# Mutations in a minibinder against a PA2169 family protein

The target was a PA2169 family four-helix-bundle protein from Gemmatimonadaceae.

Target sequence: MPLKNPEVVSILNELIETCENGIQGFKTASESVENPSAKALFASRLPNIVRGESELKAEVRRLGGDPDQRGTIVGAIHRGWIDLKAAVTGKNEEAIVMECERGEEHAAHVYEDALQKDLPLDTRAIIERQYRGVVENLERVRALSKDSSAEATRPAATTAPRTPESESRPPA

Starting binder sequence: MKLSRKERREKNLEIELEIYDELHEELIKSGFSKDEAEILAVFPFLLDEEEVEEFKKLLLEKVKNGSSFDEIFEEVYKEFFN

This is the structural model for those sequences.
Amino acid sequence: MPLKNPEVVSILNELIETCENGIQGFKTASESVENPSAKALFASRLPNIVRGESELKAEVRRLGGDPDQRGTIVGAIHRGWIDLKAAVTGKNEEAIVMECERGEEHAAHVYEDALQKDLPLDTRAIIERQYRGVVENLERVRALSKDSSAEATRPAATTAPRTPESESRPPA
Amino acid sequence: MKLSRKERREKNLEIELEIYDELHEELIKSGFSKDEAEILAVFPFLLDEEEVEEFKKLLLEKVKNGSSFDEIFEEVYKEFFN
Repeated sequence: MPLKNPEVVSILNELIETCENGIQGFKTASESVENPSAKALFASRLPNIVRGESELKAEVRRLGGDPDQRGTIVGAIHRGWIDLKAAVTGKNEEAIVMECERGEEHAAHVYEDALQKDLPLDTRAIIERQYRGVVENLERVRALSKDSSAEATRPAATTAPRTPESESRPPA
Repeated sequence: MKLSRKERREKNLEIELEIYDELHEELIKSGFSKDEAEILAVFPFLLDEEEVEEFKKLLLEKVKNGSSFDEIFEEVYKEFFN
């Protein structure tokens, strides 16, 4: 059954909420880690999430919805950022990195679920581009999690691209 | 002005993104790599509204003076994050 605009708007609003969680999560993680390279790595996700959220809000408006009236999103929502506060309070940088990984894994699942639906072509293209950005960042966070003690994450030109325009989804 | 707390947060994020794009473009034009430009341009997202203008001035001054990425990053980090 093809999806109607209210159903598509509902999916987009779930993605918008996921973006809000990601912005707050990566901002908190970046502020909390002491390692300058890790701090910059987590912060570098923010421009793409903010741009992506803006793009999703514009799509909601195009479909006749109001992104400021998203309503309550309830149900079986994955809570990938649940333990971030505890990790920050405990000054546990490895736990902070794990929460970033879990947060992006949750985002990936929400995007994957959306892409399994019968979305209009234009909406699908937006979500697919953003999904690729989530997967790319998840790979970078996982690499940091494995090598947190050994990796030189100090910002230098050698770090794998995370959100550069040429390798990620278009900005919003 | 009757902006709600949510509307003010969204407006701030839009402003921070605009500043990011402006700084990223300027850094690329000045010869920094895409990764270096990304790292330096994201700081507005981590700073208070009042600090963002100070950051822009410091960054652009160092770029104009020919400072390297490492010199800029270390000075910015020291100034704003200790």

All structures and binding outcomes described here were computed predictions, not measurements.

## Trial 1: Arg9→Val and Leu46→Gln

In the starting binder, Arg9 on helix 1 formed a salt bridge with target Glu20, and Leu46 on helix 2 rested against target Ala43. In the variant carrying Arg9→Val and Leu46→Gln, the binder's predicted hold was weaker, so the starting design remained the running best.

The pose shifted, Val9 made no lasting contact, and Gln46 only grazed target Ser30 and Glu31. Losing the charge pair, the nonpolar contact or both could have been responsible.

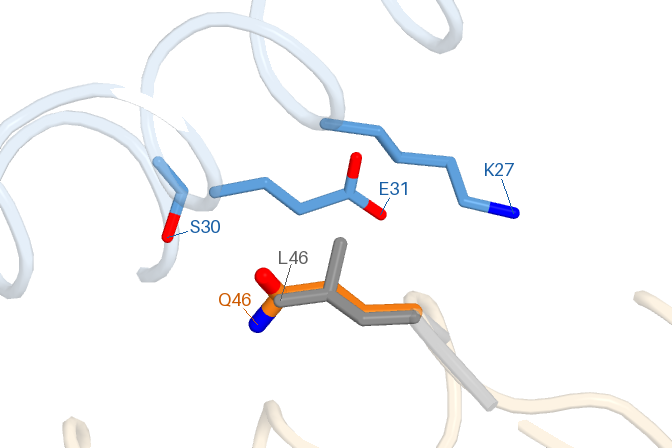
Binder Leu46→Gln near target Lys27, Ser30 and Glu31, with the old binder overlaid on the new pose (old side chain gray, new orange, target residues blue). The close-ups each come from a single predicted structure, whose polar contacts are dashed; the text goes by what most predictions agree on, which may be fewer bonds.

## Trial 2: Tyr20→Ser

Binder Tyr20, on helix 1, lay against target Pro47. Next to the running best, the Tyr20→Ser variant was predicted to bind far worse and was discarded.

The binder could no longer be placed with confidence. Aromatic rings stack well on proline, and serine was probably too small to replace that surface.

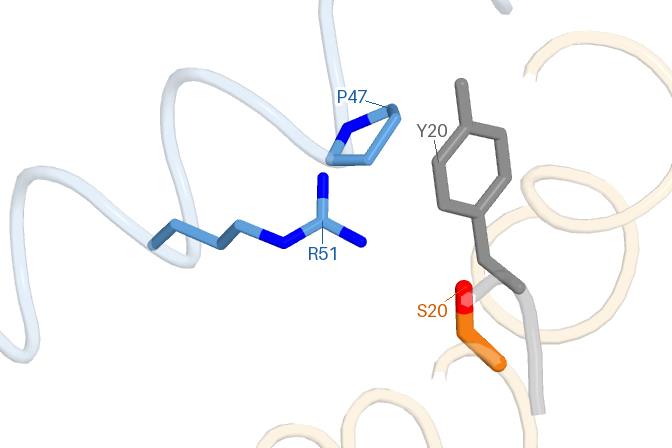
Binder Tyr20→Ser with target Pro47 and Arg51.

## Trial 3: Ile39→Gly

Binder Ile39, on helix 2, touched target Ala40. With Ile39→Gly, the modelled hold on the target was essentially unchanged, and the running best stood.

Glycine made no persistent contact, which suggested that the isoleucine had offered little net benefit.

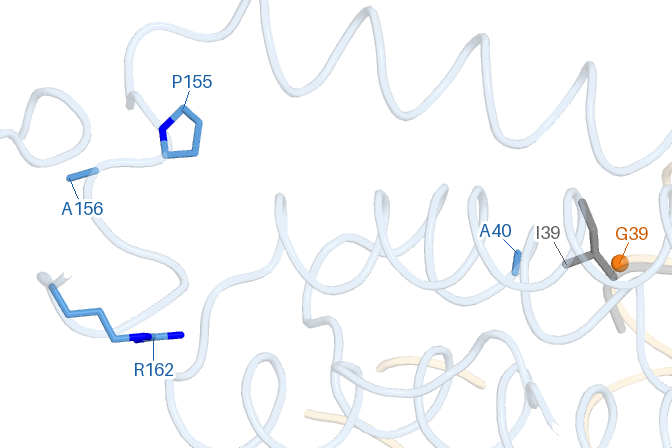
Binder Ile39→Gly with target Ala40, Pro155, Ala156 and Arg162.

## Trial 4: Ile39→Gln

The same isoleucine beside target Ala40 was next replaced by glutamine. In the computational screen, Ile39→Gln was predicted to strengthen binding, and it entered the running best.

Gln39 still lay against target Ala40, so the contacts did not explain the gain. Glutamine may have suited a partly exposed helical site better than a nonpolar, β-branched residue did.

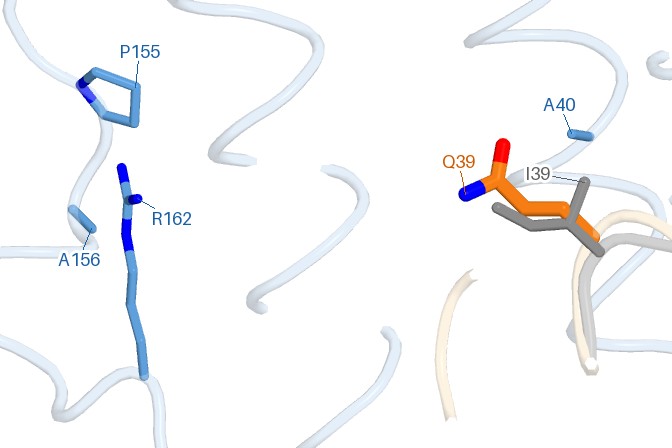
Binder Ile39→Gln with target Ala40, Pro155, Ala156 and Arg162.

## Trial 5: Val42→Ala

Binder Val42, on helix 2, met target Ala43, Ser44 and Pro47. In the Val42→Ala variant, the binder's predicted hold was far stronger, and the mutation was carried forward.

Ala42 stayed against target Ala43 and Ser44 but not Pro47. Its small, helix-favoring side chain probably let the two helices fit together more comfortably.

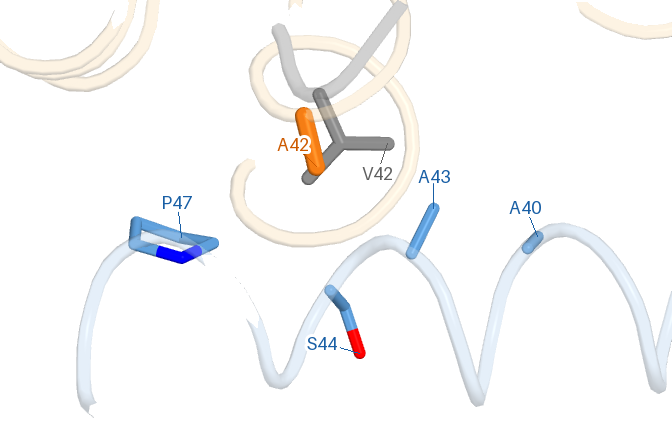
Binder Val42→Ala with target Ala40, Ala43, Ser44 and Pro47.

## Trial 6: Tyr20→Leu

Leucine replaced binder Tyr20, the ring against target Pro47. Compared with the running best, the Tyr20→Leu variant was predicted to bind far worse and was dropped.

No reliable pose emerged. Since serine had also fared badly, the position seemed to need tyrosine's shape or chemistry, beyond nonpolar bulk alone.

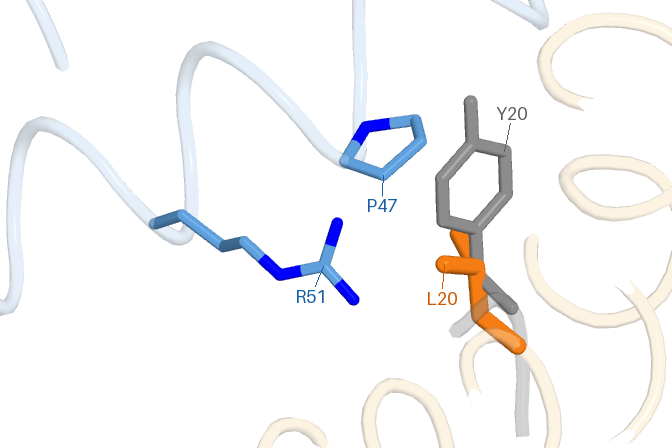
Binder Tyr20→Leu with target Pro47 and Arg51.

## Trial 7: Glu14→Tyr

Binder Glu14, on helix 1, had no consistent partner on the target. With Glu14→Tyr, the computed hold stayed about the same, and glutamate was retained.

Tyr14 reached target Val50 and Ser54, but this added contact apparently contributed little.

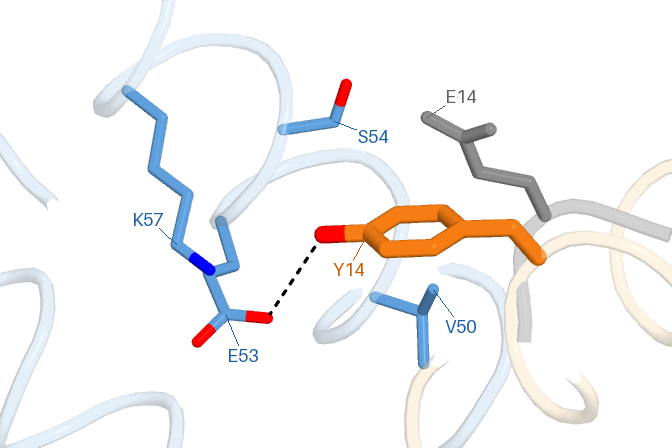
Binder Glu14→Tyr with target Val50, Glu53, Ser54 and Lys57.

## Trial 8: Phe73→Ser

Binder Phe73, on helix 4, leaned on target Pro36 and Ala40. Phe73→Ser was predicted to leave binding roughly unchanged and was not adopted.

Ser73 made no steady contact. Binder Ala42 gained target Pro47, while binder Tyr77 moved its hydrogen bond from the backbone of target Glu34 to that of Pro36. Either the ring was dispensable or these adjustments offset its loss.

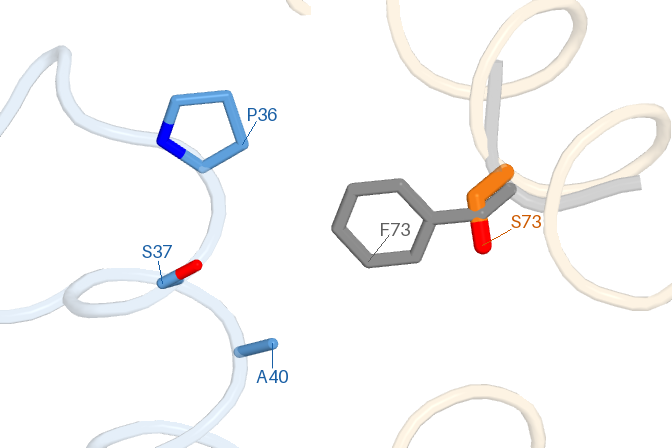
Binder Phe73→Ser with target Pro36, Ser37 and Ala40.

## Trial 9: Phe73→Tyr

This mutation added a hydroxyl to the same binder ring beside target Pro36 and Ala40. In the Phe73→Tyr variant, the predicted hold was weaker, so phenylalanine stayed.

Tyr73 kept the packing and hydrogen-bonded to the backbone of target Pro36, leaving the decline unexplained by contacts. Stripping water from the hydroxyl may have cost more than the bond returned.

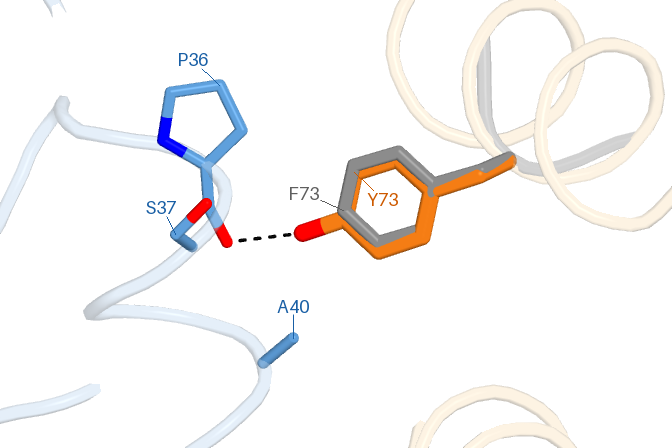
Binder Phe73→Tyr with target Pro36, Ser37 and Ala40.

## Trial 10: Leu13→Phe and Ala42→Gly

Binder Leu13, on helix 1, contacted target Ile23 and Val50, while binder Ala42 met target Ala43 and Ser44. Next to the running best, the variant with Leu13→Phe and Ala42→Gly was predicted to bind about equally well. Neither mutation was kept.

Phe13 additionally reached target Lys27, whereas Gly42 only brushed target Ala43, Ser44 and Pro47. Binder Phe43 picked up target Ala40, binder Phe45 lost its backbone hydrogen bond to target Lys27, and binder Glu10 no longer sat near the like-charged target Asp68. Gains and losses may have cancelled.

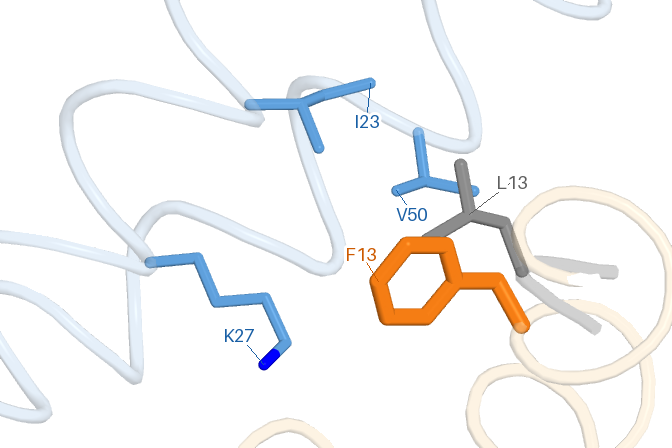
Binder Leu13→Phe with target Ile23, Lys27 and Val50.

## Trial 11: Phe45→Leu

Binder Phe45, on helix 2, nestled against target Leu46 and Pro47 and made a backbone hydrogen bond to target Lys27. With Phe45→Leu, the predicted hold loosened sharply, and the mutation was rejected.

Leu45 preserved those interactions, although binder Leu17 lost touch with target Arg51. The contacts hardly explained so large a drop; perhaps the flat ring filled the site more completely.

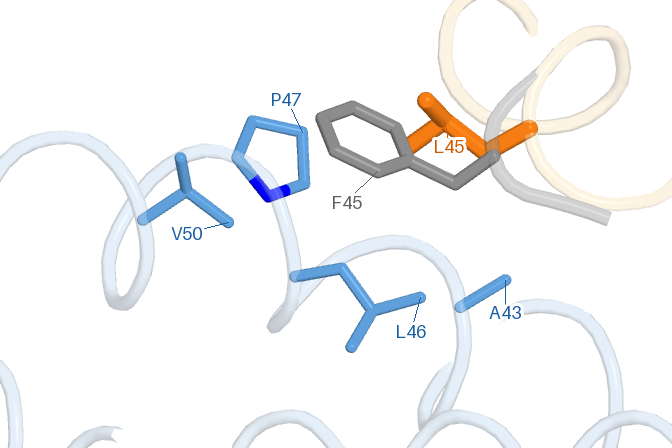
Binder Phe45→Leu with target Ala43, Leu46, Pro47 and Val50.

## Trial 12: Tyr20→Ser

Serine again replaced Tyr20 opposite target Pro47, now in a binder carrying Gln39 and Ala42. In the screen, Tyr20→Ser was predicted to weaken binding, and tyrosine was retained.

Ser20 scarcely reached target Pro47, which binder Ala42 now contacted. The penalty was milder than in trial 2, possibly because the altered helix 2 helped sustain the pose.

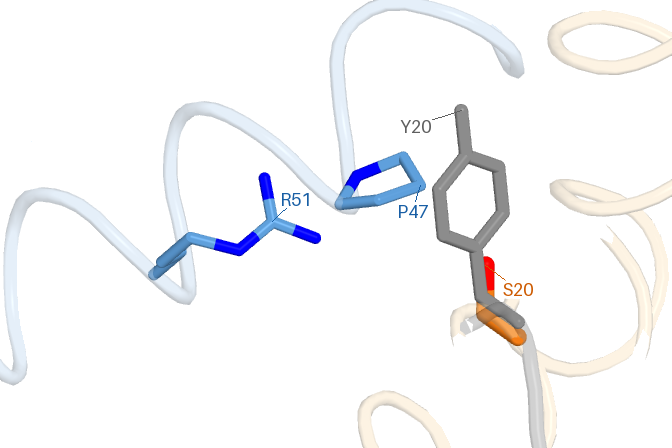
Binder Tyr20→Ser with target Pro47 and Arg51.

## Trial 13: His24→Tyr and Tyr77→Met

Binder His24, on helix 1, had no stable target contact. Binder Tyr77, on helix 4, touched target Pro36 and Lys39 and hydrogen-bonded to the backbone of target Glu34. In the variant with His24→Tyr and Tyr77→Met, the predicted hold was stronger, and both joined the running best.

Met77 kept the packing without the hydrogen bond, and Tyr24 likewise found no steady partner. Binder Ala42 gained target Pro47 and binder Phe43 gained target Ala40, while binder Glu38 lost a salt bridge to target Arg140. Flexible methionine may have eased the fit, or Tyr24 may have steadied the fold, but neither mutation was tested alone.

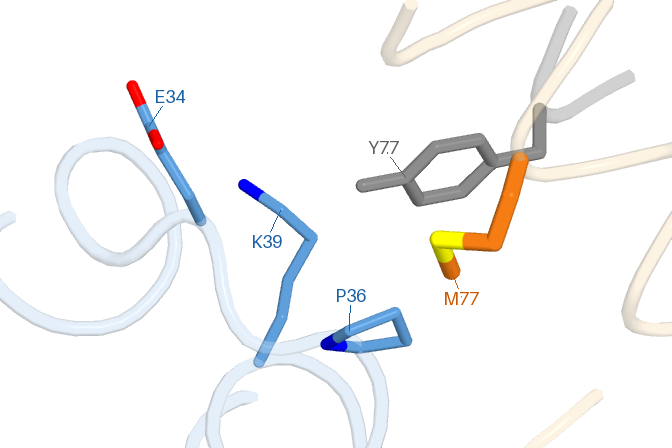
Binder Tyr77→Met with target Glu34, Pro36 and Lys39.

## Trial 14: Leu46→Arg

Binder Leu46 now sat against target Ser30 and Ala43. Relative to the running best, the Leu46→Arg variant was predicted to bind far worse and was set aside.

Its placement was too uncertain to assign contacts. A long, charged side chain probably suited this site poorly, consistent with the decline when glutamine appeared here in the double mutant of trial 1.

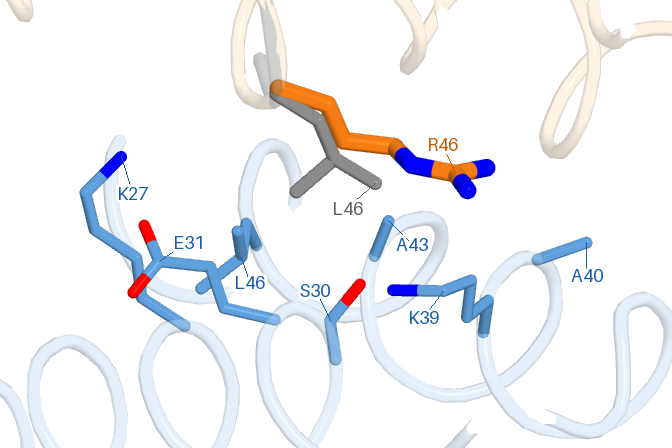
Binder Leu46→Arg with target residues including Lys27, Ser30, Glu31 and Ala43.

## Trial 15: Glu38→Tyr

Binder Glu38, on helix 2, only skimmed target Ser44 and Arg140. With Glu38→Tyr, the modelled hold loosened, and the running best stood.

Tyr38 lay against target Ser44 and Pro170 and hydrogen-bonded to the Ser44 backbone. However, the pose shifted and binder Leu13 lost target Ile23, which may have outweighed the local gains.

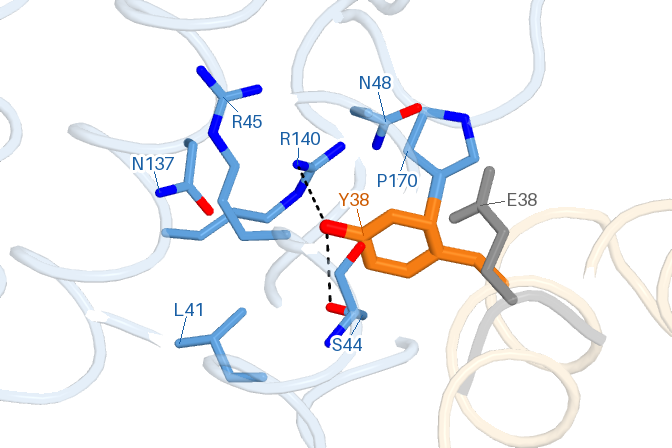
Binder Glu38→Tyr with target residues including Ser44, Arg140 and Pro170.

## The final design and what the target favored

The best design overall carried Ile39→Gln, Val42→Ala, His24→Tyr and Tyr77→Met. It was predicted to bind far better than the starting design, with a confidently modelled interface.

Final binder sequence: MKLSRKERREKNLEIELEIYDELYEELIKSGFSKDEAEQLAAFPFLLDEEEVEEFKKLLLEKVKNGSSFDEIFEEVMKEFFN

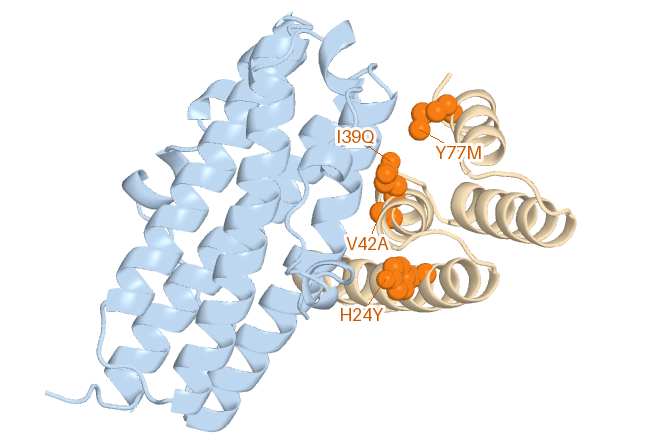
The final complex, with the target pale blue, the binder pale orange and side chains differing from the start as orange spheres.

The predictions favored a close fit around target Ala43 and Pro47: aromatic rings at binder positions 20 and 45, a small alanine at 42 and nonpolar leucine at 46. Glutamine was preferred at binder position 39, as was Met77 when paired with Tyr24. Binder Leu13 and Leu17 extended the packing over target Val50, and binder Lys6, Arg9, Glu10 and Asp21 formed salt bridges with target Asp68, Glu20, Lys57 and Arg51, respectively, although none of these binder residues was mutated alone.

The predictions disfavored serine or leucine at binder position 20, leucine at 45, valine at 42 and arginine at 46. Nor did they reward extra contacts for their own sake: tyrosine added interactions at binder positions 14, 38 and 73, yet predicted binding stayed level at 14 and weakened at 38 and 73.